# Editing a minibinder against a DUF4325 protein

A tyrosine, able both to hydrogen-bond and to offer a flat aromatic face, stands on a helix at this site, while a phenylalanine and serines occupy the site's loops. The target is a DUF4325 domain-containing protein from Cyclobacteriaceae, possibly a single domain of it, and the binder is a 94-residue helical miniprotein.

Target sequence: MLIRVAHIVKETFTNQAGHDFYLHLKEVLKKGETIEVSFKDASAPSSSFLNSSFGALIEEIGLQEFLSLVKPRELTPTQAQMLKYYIQGFKSDSTKH

Starting binder: SLRAARERIRRLLDELADRIEREATDPDAAETLEKYVRAHIDDVGDPRWLRLFLRVLKEEIRRRLGDELYRELSDDLRDIRDAIREARREAARQ

The two are predicted to dock like this:
Amino acid sequence: MLIRVAHIVKETFTNQAGHDFYLHLKEVLKKGETIEVSFKDASAPSSSFLNSSFGALIEEIGLQEFLSLVKPRELTPTQAQMLKYYIQGFKSDSTKH
Amino acid sequence: SLRAARERIRRLLDELADRIEREATDPDAAETLEKYVRAHIDDVGDPRWLRLFLRVLKEEIRRRLGDELYRELSDDLRDIRDAIREARREAARQ
Repeated sequence: MLIRVAHIVKETFTNQAGHDFYLHLKEVLKKGETIEVSFKDASAPSSSFLNSSFGALIEEIGLQEFLSLVKPRELTPTQAQMLKYYIQGFKSDSTKH
Repeated sequence: SLRAARERIRRLLDELADRIEREATDPDAAETLEKYVRAHIDDVGDPRWLRLFLRVLKEEIRRRLGDELYRELSDDLRDIRDAIREARREAARQ
């Protein structure tokens, strides 16, 4: 299932916007399907947005379940690097990669 | 010291947010970017995140505020980059 960040929130810089997006993600996840999350036409996500959206979801369902269900798409190369770094912070043990 | 390096980053980000608010011609774009910058003032503990943030911020300033203001802010952005690099060096010395 495809969802577009820009259709759900007006901006991606605040905890409130992130929480609103998190609530939307939880509603869609009730269907048990993989979710493609498009950042096309969205503003760049801040740490505040990520903490209250993807971060809150990862803490609730765990990193492995999150990675299996949520597939970010249409990020700029710089935004993708930022998100990858953010997600790597949730690894519970030291890894070689 | 690491505390001093982090305090310098906070000050520079606050000054940048103030300049954006004062100098941008599009008030909605200025408010958006001011909030983006201020969202990171209290999040100066991870220099790697801040370096990625700064790269995204430069892209957003140019896209939303235009090349003229972006060039005018180039010294401010460089000072922030240098402060982030110093914080990274200080963190490595712990």

All structures and outcomes here are computed predictions, untested at the bench. Each variant is built on the best design so far, called the template.

## D18E+T32L+Y36Q+V56G

Once D18E+T32L+Y36Q+V56G is adopted, the binder is predicted to hold the target more tightly. On binder helix 2, L32 rests against target F13, which threonine only grazed, and Q36 keeps tyrosine's contact with that ring. On helix 3, G56 largely gives up valine's contacts with target T78 and M82, while binder R55 replaces E59 in packing against T78. Position 18, on helix 1, stays off the interface.

Leucine's larger nonpolar surface plausibly suits F13, but no edit can be credited alone. All four enter the template.

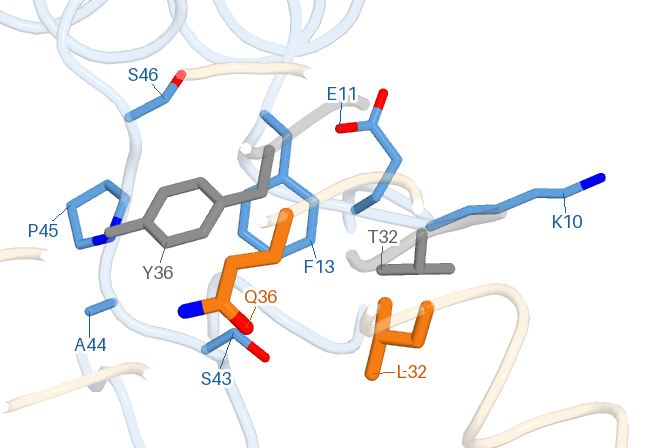
Y36Q and T32L near target E11 and F13, with old side chains gray, new ones orange and target residues blue. Dashes in these pictures mark polar contacts in a single prediction; only those that persist from model to model count as bonds in the text.

## W49M

With W49M on the binder, predicted affinity falls far below the template's. W49, on helix 3, spans target S46, S47, L50, M82 and Y85, whereas the variant cannot be placed reliably. A thin, flexible methionine probably cannot replace the broad indole ring. W49 stays.

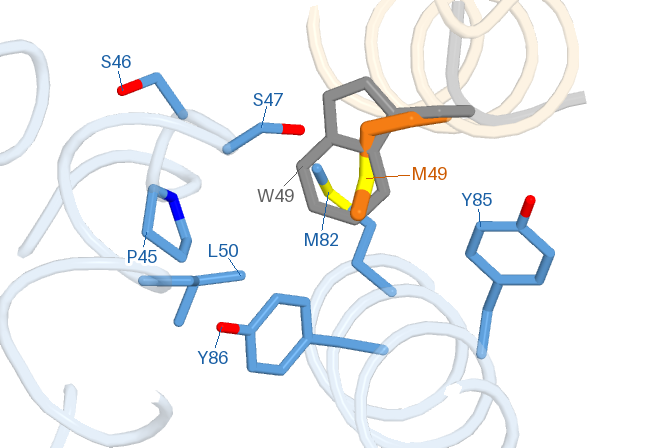
W49M among target S46, S47, L50, M82 and Y85.

## R55S

It would seem that R55S leaves modelled affinity lower. From helix 3, arginine lies along target T78 and hydrogen-bonds to Q81. Serine only brushes T78 and is presumably too short to reach Q81, so the template keeps R55.

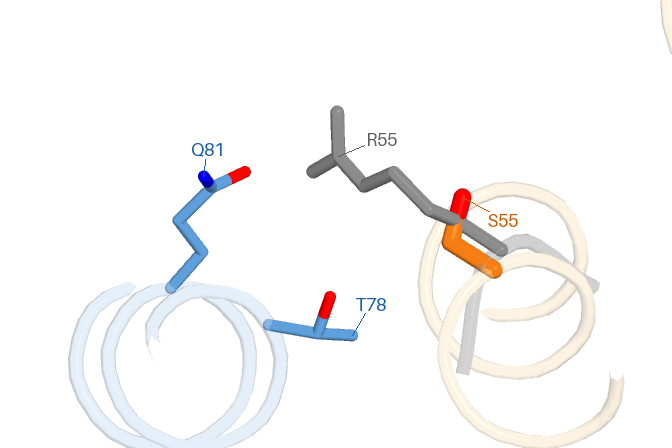
R55S beside target T78 and Q81.

## D43F+D46N+L52F+E59L

D43F+D46N+L52F+E59L, compared with the template, is predicted to reduce affinity sharply. Binder D43 on helix 2, D46 in the following loop and E59 on helix 3 hydrogen-bond to target S47, Y85 and T78, respectively. Binder L52 nestles against target Q81, M82 and Y85.

The variant has no dependable bound arrangement and is dropped. The F43 and L59 side chains cannot hydrogen-bond, and F52 may crowd its neighbours, but these effects cannot be separated.

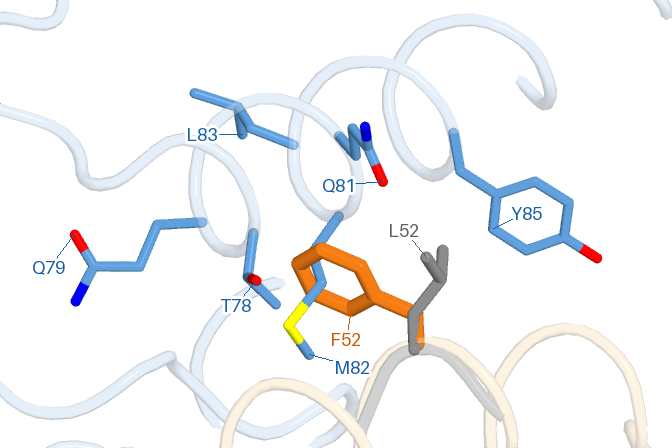
L52F, laid onto the template's pose, near target Q81, M82 and Y85.

## E60R

E60R enters as a large predicted regression from the template. The helix 3 glutamate sits against target S43, and with arginine the binder's position becomes uncertain. Reversed charge, perhaps with added length, may be at fault. E60 remains.

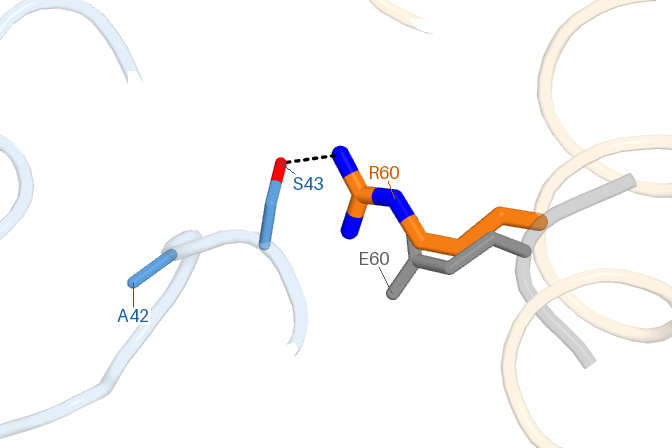
E60R beside target A42 and S43.

## K35F

With K35F in place, the binder is expected to bind more loosely. Lysine on helix 2 only skims target F13, while phenylalanine contacts E11, F13 and T14. The contacts do not explain the loss, a reminder that touching more of the target need not help. K35 is kept.

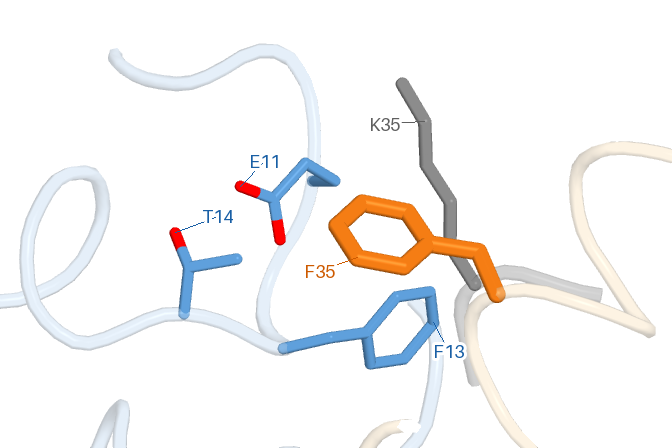
K35F near target E11, F13 and T14.

## F53K

Putting F53K on the binder greatly decreases computed affinity. F53, on helix 3, makes only glancing contact with target M82, yet the variant finds no convincing placement. The ring may support the binder's own packing, or occupy a spot too nonpolar for a charge. The edit is discarded.

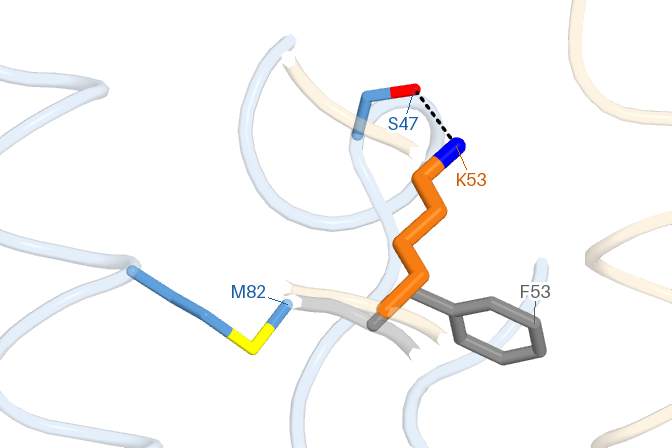
F53K near target S47 and M82.

## K35Q+A39L+R48Y+E60Q

K35Q+A39L+R48Y+E60Q appears to leave predicted affinity much lower. In the template, K35 grazes target F13 and its helix 2 neighbour A39 rests on that ring; on helix 3, R48 meets target Y85 and E60 meets S43. No trustworthy complex emerges. Added bulk or lost charges could be responsible, but this variant alone cannot say which. The template stands.

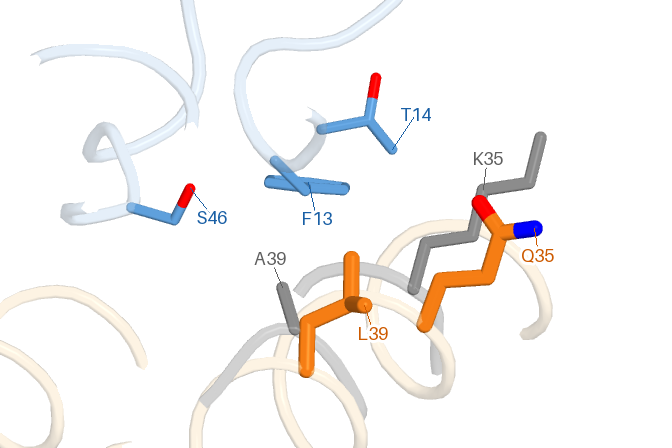
A39L and K35Q near target F13, T14 and S46.

## E34R

Compared with the template, E34R is predicted to enhance affinity. Neither residue at this helix 2 position makes lasting contact with the target, but the interface shifts. Binder F53 gains contacts with target F13, P45 and S46, while binder A39 leaves F13 and H40 leaves S46. The charge reversal may act indirectly, by changing how the helices sit. R34 is carried forward.

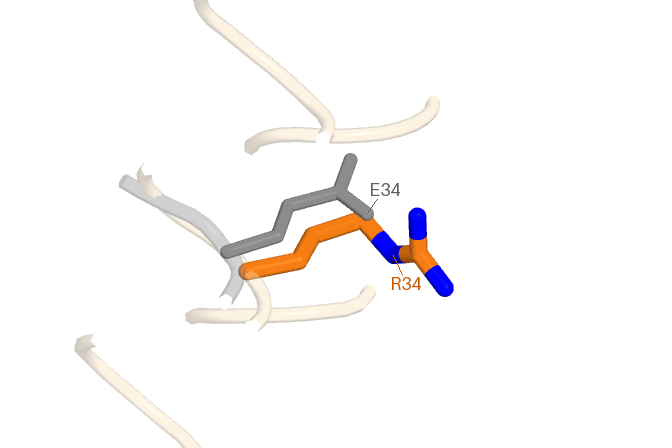
E34R, with no target residue close enough to draw.

## E60Q

For E60Q, the prediction is a large step back from the template. Glutamate contacts target S43, whereas the variant lacks a reliable binding position. Glutamine is nearly the same size but neutral, which suggests that the carboxylate itself matters. E60 is retained.

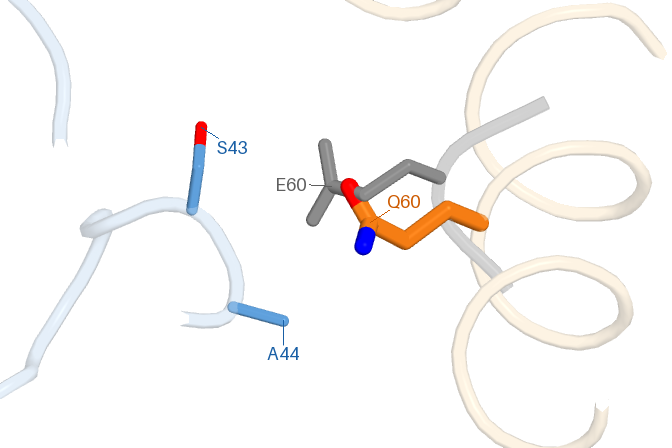
E60Q beside target S43 and A44.

## I41K

Once I41K is made, the binder is modelled as binding more tightly. A nonpolar helix 2 residue becomes positively charged, but neither side chain steadily touches the target, so the contacts offer no explanation. K41 joins the template.

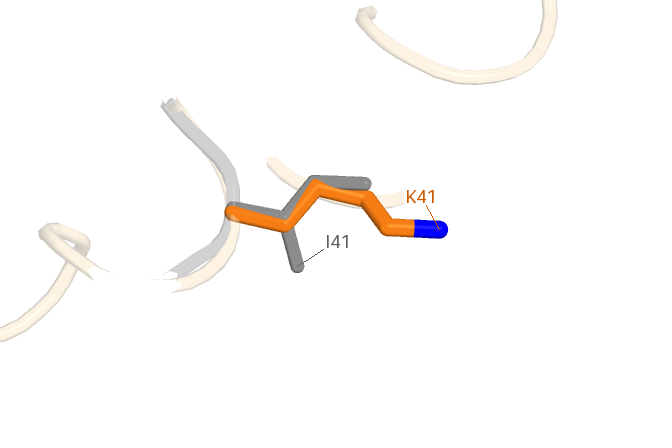
I41K, with no target residue near enough to show.

## W49M on the updated template

With W49M on this template, predicted affinity again drops steeply. This time the contacts can be read: methionine keeps target M82 and Y85 and adds Y86, but loses S46, S47 and L50. Binder F53 also loses target S46 and M82, and binder E60 loses S43, although A39 and H40 regain their earlier contacts.

Tryptophan seems to bridge two parts of the site and help seat its neighbours. It stays.

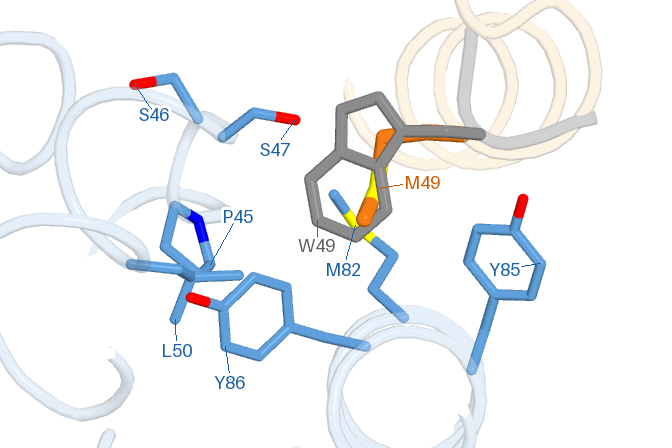
W49M among target S46, S47, L50, M82, Y85 and Y86.

## L32N+Q36E+D46P+R55K

It would seem that L32N+Q36E+D46P+R55K leaves computed affinity far lower. Binder L32 contacts target E11 and F13, and Q36 shares F13. Binder D46 and R55 hydrogen-bond to target Y85 and Q81, respectively.

The variant cannot be positioned with confidence and is set aside. Greater polarity around F13, proline's inability to replace the aspartate's hydrogen bond and lysine's shorter reach are all possible causes.

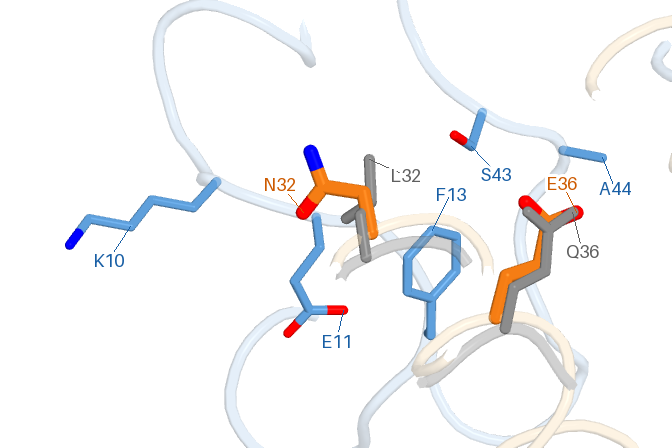
Q36E and L32N near target K10, E11 and F13.

## Q36M+L52D+E59K+E60D

Relative to the template, Q36M+L52D+E59K+E60D is predicted to weaken binding greatly. Binder Q36 lies on target F13, and L52 on Q81, M82 and Y85. Binder E59 hydrogen-bonds to target T78, and E60 now does so to S43.

The variant's bound arrangement is unresolved. Burying aspartate in leucine's place is probably costly, and reversing or shortening the glutamates could break their bonds, but no cause is isolated. None of these edits is kept.

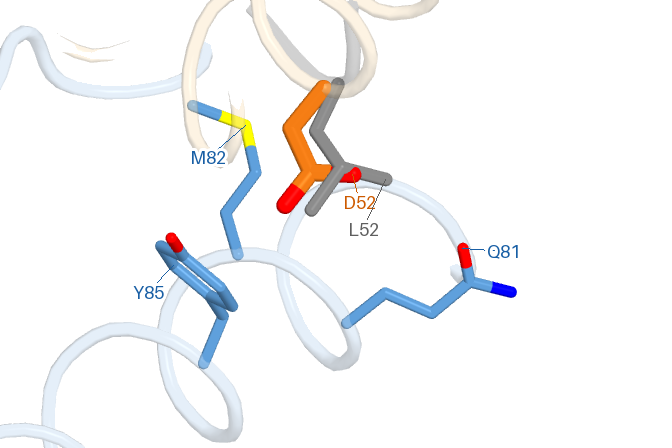
L52D, laid onto the template's pose, beside target Q81, M82 and Y85.

## A4E+Q36E+W49F+F53D

A4E+Q36E+W49F+F53D registers as a major predicted regression. Binder A4, on helix 1, has no regular target partner, and Q36 touches target F13. Binder W49 bridges the site, with F53 against target P45, S46 and M82. Shrinking one ring and replacing the other with a charge may undo this packing, though the other edits could contribute. The variant yields no credible placement and is dropped.

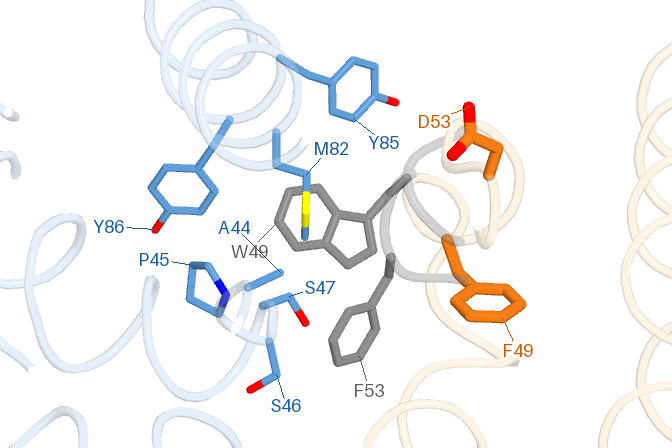
W49F and F53D, laid onto the template's pose, near target P45, S46, M82 and Y85.

## E60Q on the updated template

Once E60Q is introduced here, the binder is expected to bind far more loosely. E60 both touches and hydrogen-bonds to target S43, and the variant's position is again uncertain. Glutamine can hydrogen-bond too, so the likely requirement is a charged acceptor. The template is unchanged.

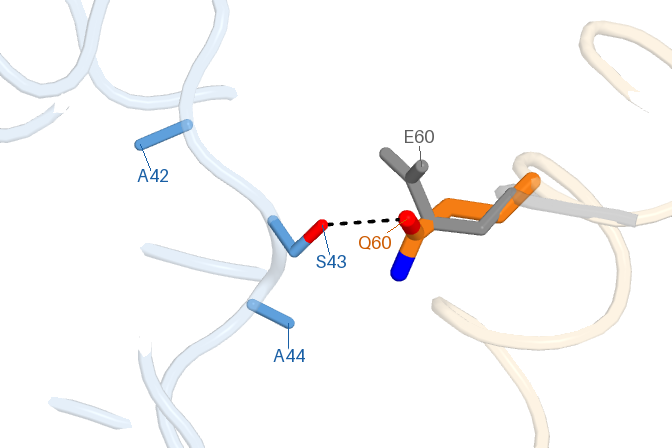
E60Q beside target A42, S43 and A44.

## What the target wants

The best design overall carries D18E+T32L+E34R+Y36Q+I41K+V56G. It is predicted to bind far better than the starting design, with a confidently modelled interface.

Final binder: SLRAARERIRRLLDELAERIEREATDPDAAELLRKQVRAHKDDVGDPRWLRLFLRGLKEEIRRRLGDELYRELSDDLRDIRDAIREARREAARQ

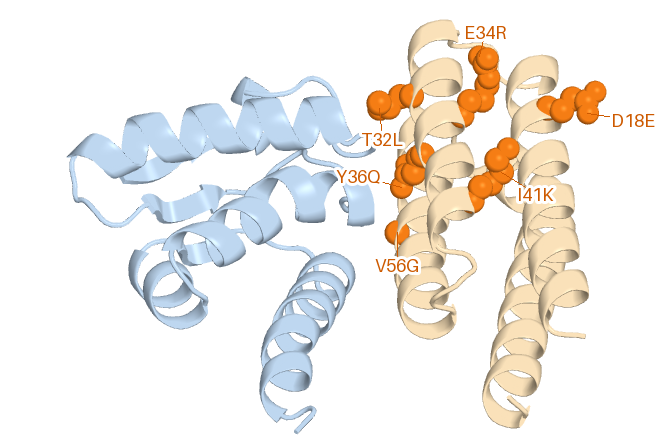
The whole final complex, with the target pale blue, the binder pale orange and side chains that differ from the start as orange spheres.

The predictions favor an interface carried by binder helix 3. Single edits support tryptophan at 49, reaching from target S46 and L50 to M82 and Y85, and phenylalanine at 53 against target P45, S46 and M82. They also support a long arginine at 55 for target T78 and Q81, and glutamate at 60 for target S43.

Other preferences rest only on combined edits and are less certain: leucine at binder position 52, leucine at 32 and glutamine at 36 around target F13, and acidic hydrogen-bond partners at 43, 46 and 59. Away from direct contact, the predictions favor arginine at 34 and lysine at 41.

They disfavor shrinking binder W49 or R55, putting a charge at 53, neutralizing or reversing E60, and placing phenylalanine at 35, despite the contacts it adds.